# Side-chain swaps in a minibinder against a DUF5615 protein

A loop histidine stood out at the binding site on this target, a DUF5615 domain-containing protein from Chloroflexota. It lay beside a largely nonpolar stretch of helix, and helices 2 and 3 of a 73-residue minibinder both reached it.

Target sequence: MIIVDENLHDQHILEAISAWYPGQVASVVTLRPGTVIKDEAIPALLLQAVQPTFVTIKVTDFWKKAPPHSGYCIIAVALSKERAREVPDLLRRFFRLPAFKTQALRMGKTIRLAPNRIRYYESDRCVQSLPWPG

Starting binder: NSSEFSSSFSAYLVKKVKNYYLKKLSKAKSKKRKEQILKDFRAIKKSILEAGYDEAKNELQKIEKELKKIVSQ

Here is the predicted structure of the unmutated complex.
């Protein structure tokens, strides 16, 4: 299951992810309609889903801030809001990597995903870097 | 009070978090695993309180005490 933040709650983005992702695609905007969900509540909210991958462009609010947890994955995409429509293709390329291919493999990881660089940490908070495979 | 708390969004989150951690502990096979689960709960408790849901503090403390009892068994 992929859950996008409010900045990625866009029909074109959701459709572009759904075009290649075989699982469910949802948005935080639709999980509790009419409720403003603060970023600090997102980790607790994610525990309601089975092995969710949460995708956001709010890098400063999630990278090194949200607690690492085996019940979810957080992907902070290092793109500006104006480049949000590039997120689906960047995610598609990222999900082809063997270490991140399945939702189970992503659990417990907080990932900073940039077009030229991948960084992540787990419960030890030790940052790992991966090159994009050519 | 507990009536106002039980009808709020924070009460919804806390109920779901409680059920999640009780289920995780029931499946844990070792004390080390149970202790890690309790540590993870404390991080989620901190996140809920940082979101400004101060009305949830007492219930989260009660849940933590319940989880600690299970871990110490």
């Amino acid at each position: 299951m992929i859950i996008v933040d409010e900045n990625l709650h866009d029909q074109h983005i959701l459709e572009a992810i759904s075009a290649w992702y075989p699982g469910q695609v949802a948005s935080v905007v639709t999980l509790r309609p009419g409720t403003v969900i603060k970023d600090e509540a997102i980790p607790a909210l994610l525990l309601q889903a089975v092995q969710p991958t949460f995708v956001t462009i709010k890098v400063t609010d999630f990278w090194k801030k949200a607690p690492p947890h085996s019940g979810y994955c957080i992907i902070a995409v290092a793109l500006s809001k104006e480049r949000a429509r590039e997120v689906p293709d960047l995610l598609r390329r990222f999900f082809r990597l063997p270490a991140f291919k399945t939702q189970a493999l992503r659990m417990g990881k907080t990932i900073r995903l940039a077009p030229n660089r991948i960084r992540y940490y787990e419960s030890d908070r030790c940052v790992q870097s991966l090159p994009w495979p050519g | 009070n507990s009536s106002e708390f039980s009808s709020s969004f924070s009460a919804y989150l806390v109920k779901k978090v409680k059920n999640y951690y009780l289920k995780k502990l029931s499946k844990a096979k070792s004390k080390k695993r149970k202790e890690q689960i309790l540590k993870d709960f404390r991080a989620i408790k901190k996140s809920i309180l940082e979101a400004g849901y101060d009305e949830a503090k007492n219930e989260l403390q009660k849940i933590e005490k319940e989880l600690k009892k299970i871990v110490s068994q």

All structures and binding effects here were computed, not measured. Each variant was built on the current lead and compared with it.

## S47→Y

Binder S47, in helix 3, only grazed target E40, P43 and P67. With S47→Y, the target was predicted to be held more weakly. No reliable bound pose emerged, so crowding by the large ring was only a plausible guess. The starting design remained the current lead.

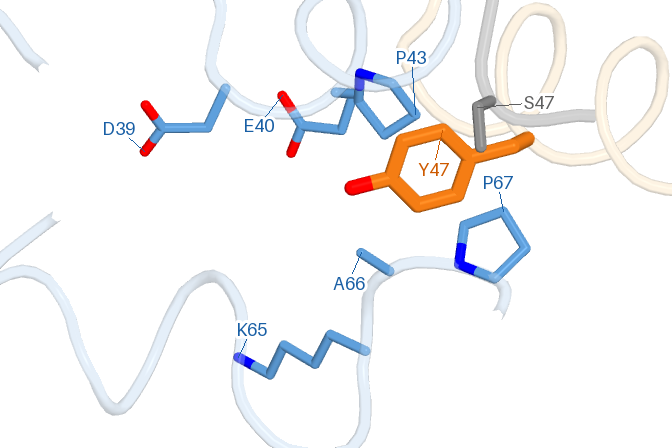
S47→Y, with the old side chain in gray, the new one in orange, and target residues including E40, P43 and P67 in blue. Here and below, any dashes link polar atoms that lie close in one sampled model; the text follows the consensus of the predictions, so the two can differ.

## S6→D

Binder S6, in helix 1, had no lasting contact with the target. S6→D was predicted to benefit binding and became the current lead. The aspartate made no steady contact either, so the contacts did not explain the gain.

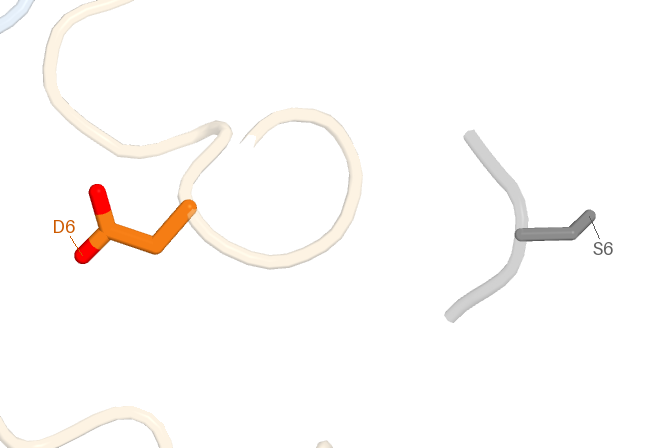
S6→D, with the old binder laid onto the new pose and no target residue close enough to draw.

## A51→Y

Binder A51, in helix 3, rested against target E40 and A41. The computed outcome for A51→Y was a large loss, and the variant could not be placed with confidence. There was probably room for a methyl group here but not for an aromatic ring. Alanine stayed.

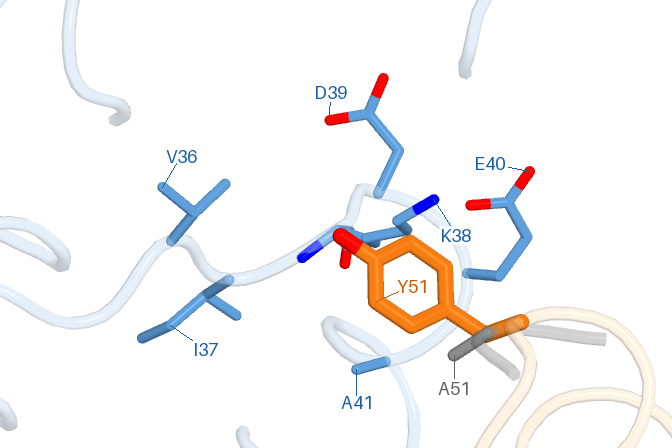
A51→Y laid onto the earlier design's pose, near target K38, E40 and A41.

## I44→L

Binder I44, in helix 3, nestled among target P43, A44, L47 and H69. Had I44→L been adopted, the expected hold on the target would have been far weaker. The pose became uncertain. Leucine has the same volume as isoleucine but branches one carbon farther out, which suggested that this patch needed a particular shape as well as hydrophobicity.

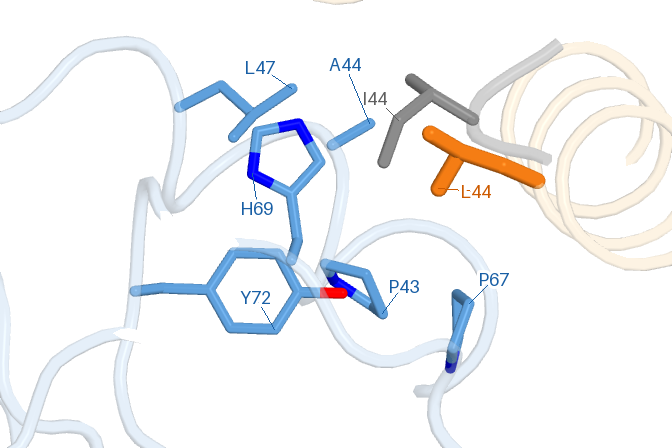
I44→L among target P43, A44, L47, H69 and Y72.

## S47→N

This swap replaced binder S47, with its light touch on target E40, P43 and P67, by another polar residue. S47→N was modelled as strongly detrimental and was dropped. Again there was no dependable pose. Both replacements were larger than serine, consistent with a tight space, though size alone could not explain the heavier loss with asparagine. Its poor fit to helices may have contributed.

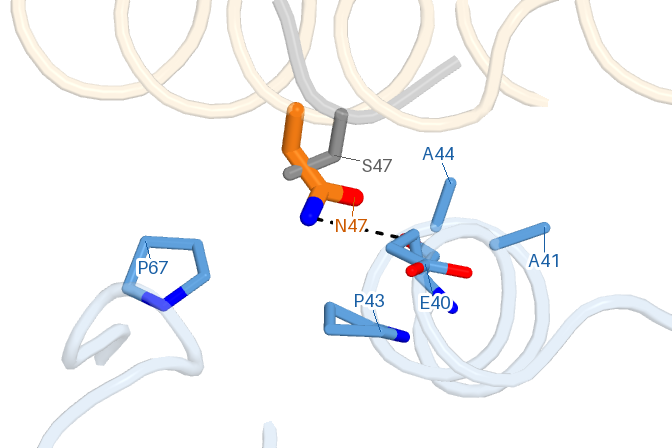
S47→N beside target E40, P43, A44 and P67.

## Y21→F

Binder Y21, in helix 2, leaned on target L47 and hydrogen-bonded to target H69. The predicted result of Y21→F was a large loss, so it was not kept. No trustworthy pose was available to inspect, but phenylalanine lacks the hydroxyl, making the missing bond to H69 the likely cause.

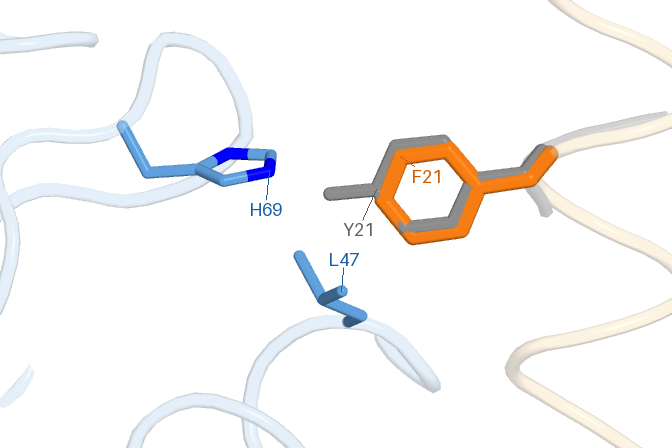
Y21→F laid onto the earlier design's pose, with target L47 and H69.

## Y21→H

The same binder tyrosine, touching target L47 and bonded to H69, was next replaced with histidine. With Y21→H, the target was predicted to be held far more tightly. Binder H21 gave up the L47 contact but kept the hydrogen bond to H69. Elsewhere, binder D40 gained a hydrogen bond to target S70, and binder I44 reached target Y72.

A shorter ring that could still hydrogen-bond, as phenylalanine could not, may have let helix 3 settle against the target loop. The current lead now carried S6→D and Y21→H.

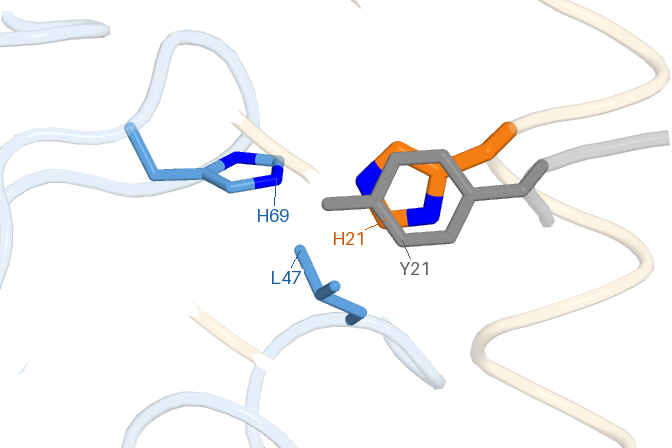
Y21→H next to target L47 and H69.

## S10→G

Binder S10, in helix 2, made no persistent target contact. S10→G was computed to be about neutral and was not retained. Glycine also stayed out of contact, and its tendency to loosen helices had no evident cost here.

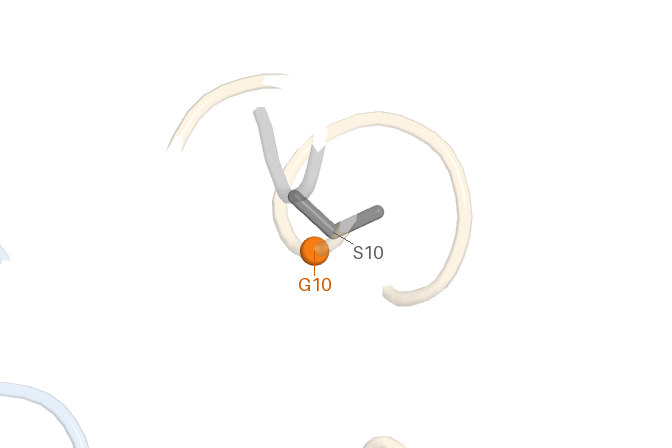
S10→G, with no target residue near enough to show.

## K39→N

Binder K39, in helix 3, just brushed target S123. Against the current lead, K39→N was a predicted wash. Asparagine lost that faint contact, which had apparently contributed little. Lysine stayed.

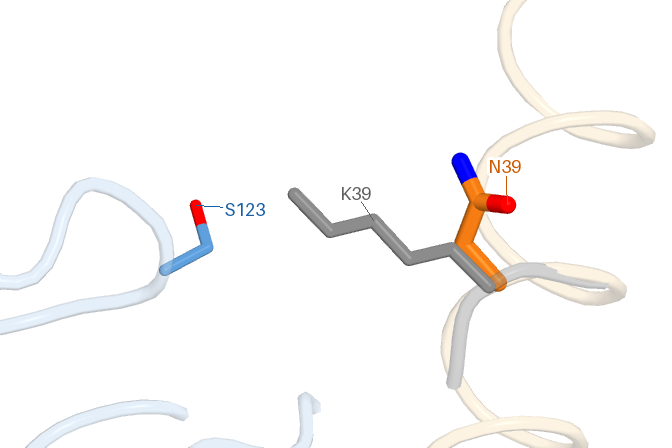
K39→N with target S123.

## Y12→M

Binder Y12, in helix 2, hydrogen-bonded to target Q48. Had Y12→M been adopted, the modelled hold would have been about equally tight. Methionine only skimmed Q48, and the backbone hydrogen bond from binder A51 to target K38 disappeared too. Neither bond seemed essential in this setting.

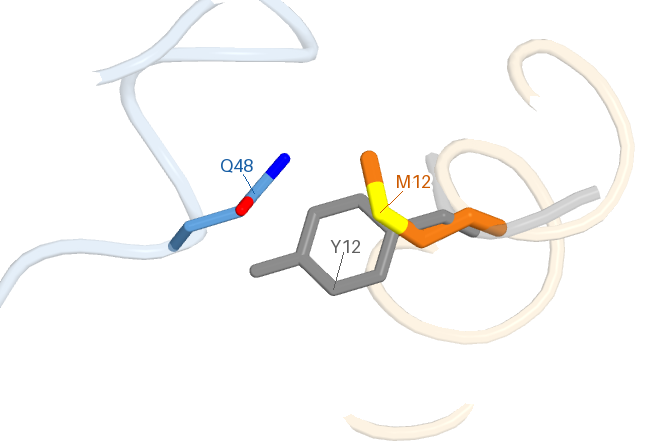
Y12→M beside target Q48.

## D40→E

Binder D40, in helix 3, lay against target H69 and hydrogen-bonded to target S70. D40→E was predicted to be beneficial. The binder's new E40 (distinct from the target's E40) preserved those interactions and added a hydrogen bond to the backbone of S70. The extra methylene probably gave the carboxylate better reach into the loop. The swap joined S6→D and Y21→H in the current lead.

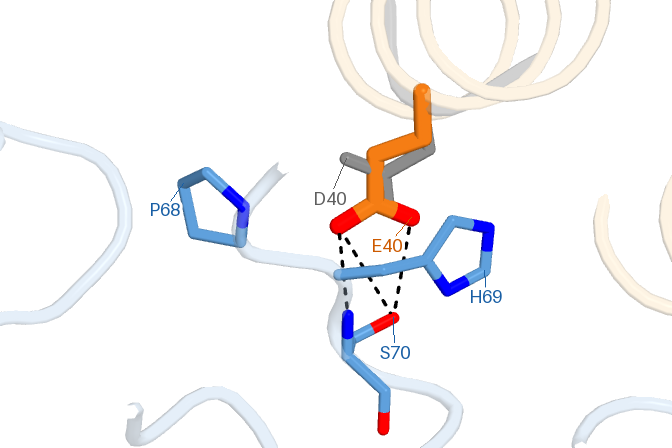
Binder D40→E with target P68, H69 and S70.

## A43→G

Binder A43, in helix 3, sat against target P67. The computed outcome for A43→G was a wash, and alanine was kept. Glycine hardly reached P67, while binder F5 picked up target T35 and binder K16 let go of target Q48. These shifts may have been minor or may have cancelled out.

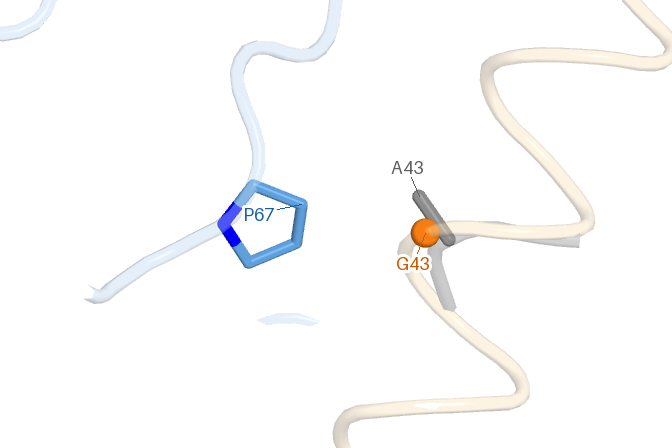
A43→G next to target P67.

## S7→V

Binder S7, in helix 1, had no stable partner on the target. With S7→V, the target was expected to be held about as tightly as before. Valine found no partner either, consistent with a position outside the interface, and serine stayed.

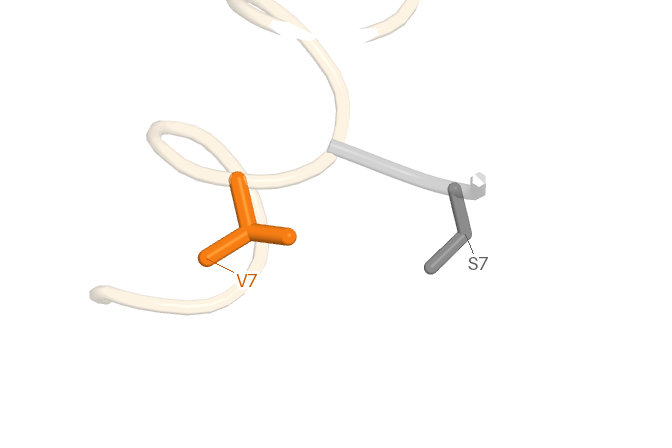
S7→V, with the old binder overlaid on the new pose and no target residue within drawing range.

## E40→S

Binder E40 touched target H69 and hydrogen-bonded to target S70, including its backbone. E40→S was predicted to be detrimental, so glutamate remained. Serine still touched H69 but lost the bonding to S70. Taken with the aspartate result, this suggested that the position rewarded a polar group with enough reach to engage S70.

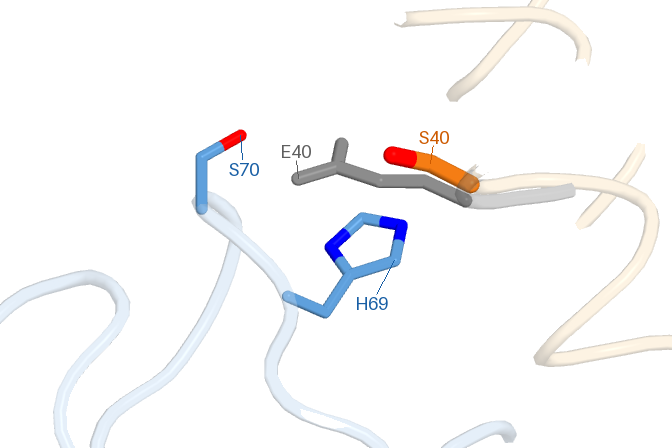
Binder E40→S with target H69 and S70.

## I48→W

Binder I48, in helix 3, pressed on target A44. The modelled outcome for I48→W was a large loss, and it was discarded. Tryptophan still met A44, but binder L13 lost that residue, binder E50 lost target E40, and binder A51 lost target A41. New contacts from binder F5, L13 and A51 to target I37, Q48 and K38, respectively, did not compensate. The bulky indole probably wedged the binder out of its close fit on the target helix.

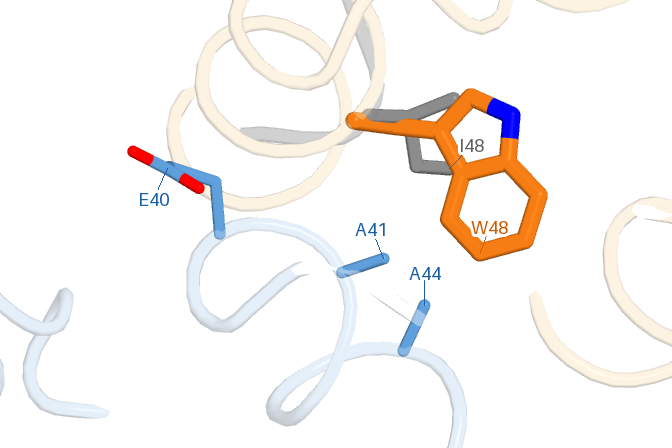
I48→W near target E40, A41 and A44.

## A43→L

Binder A43, resting on target P67, was this time enlarged. A43→L was predicted to be roughly neutral and was not carried forward. Leucine kept the P67 contact and added no others. With glycine, alanine and leucine faring alike, this looked like a tolerant edge position.

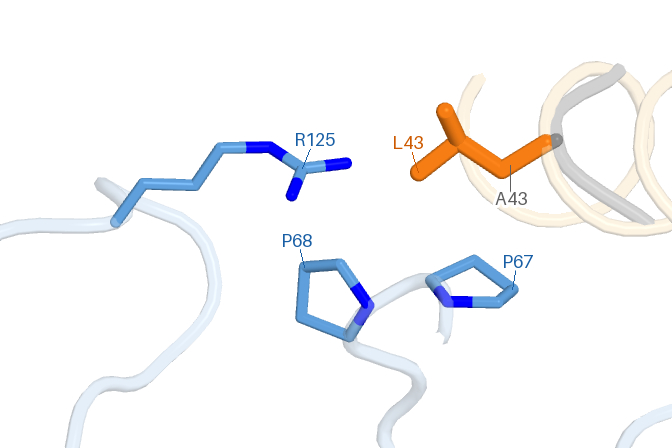
A43→L with target P67, P68 and R125.

## E50→D

Binder E50, in helix 3, lay alongside target E40. E50→D came out as a computed wash, leaving the current lead unchanged. Aspartate kept the contact and the charge, so the difference in length apparently mattered little. The backbone bond from binder A51 to target K38 again vanished without a clear penalty.

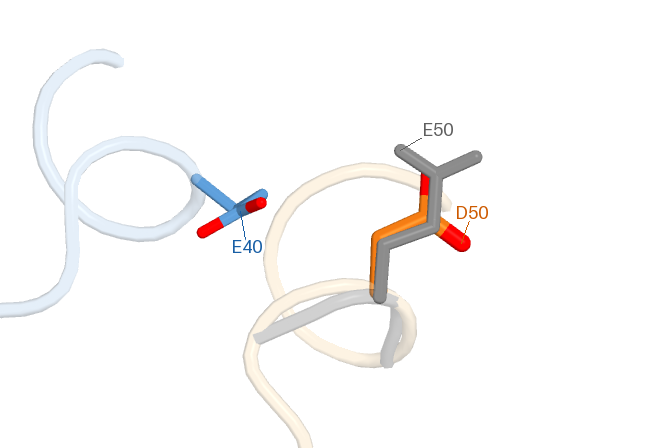
E50→D beside target E40.

## The final design

The best design overall carried S6→D, Y21→H and D40→E. It was predicted to bind far better than the start, with a confidently modelled interface.

Final binder: NSSEFDSSFSAYLVKKVKNYHLKKLSKAKSKKRKEQILKEFRAIKKSILEAGYDEAKNELQKIEKELKKIVSQ

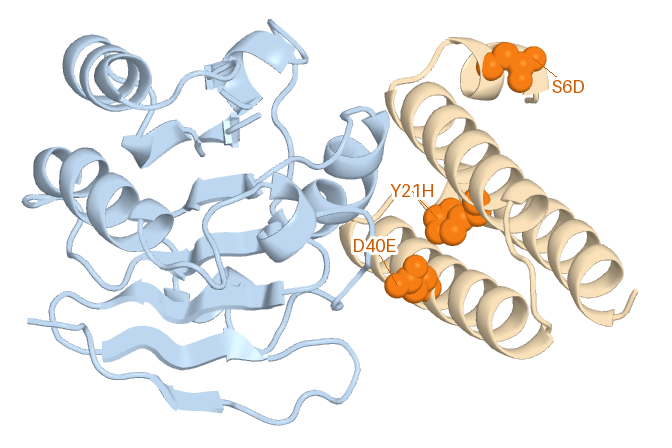
The whole final complex, with the target in pale blue, the binder in pale orange and the side chains that differ from the start as orange spheres.

## What this target wanted from a binder

The predictions favored well-placed polar partners for the target's H69 and S70 loop. At binder position 21, histidine beat tyrosine, while phenylalanine, unable to make the hydrogen bond, fared badly. At binder position 40, glutamate beat the shorter aspartate and serine. Aspartate at binder position 6 also helped, for no reason visible in the contacts.

They also favored a close nonpolar fit, with binder I44 against target P43, A44, L47, H69 and Y72, and binder I48 against target A44. Binder F9, L13, V17 and Y20 extended that surface, though none was varied. Binder positions 7, 10, 12, 39, 43 and 50 tolerated the swaps tried without gaining from them.

What the predictions argued against was disturbing that fit: leucine at binder position 44, tryptophan at 48, or larger side chains in place of the binder's small S47 and A51.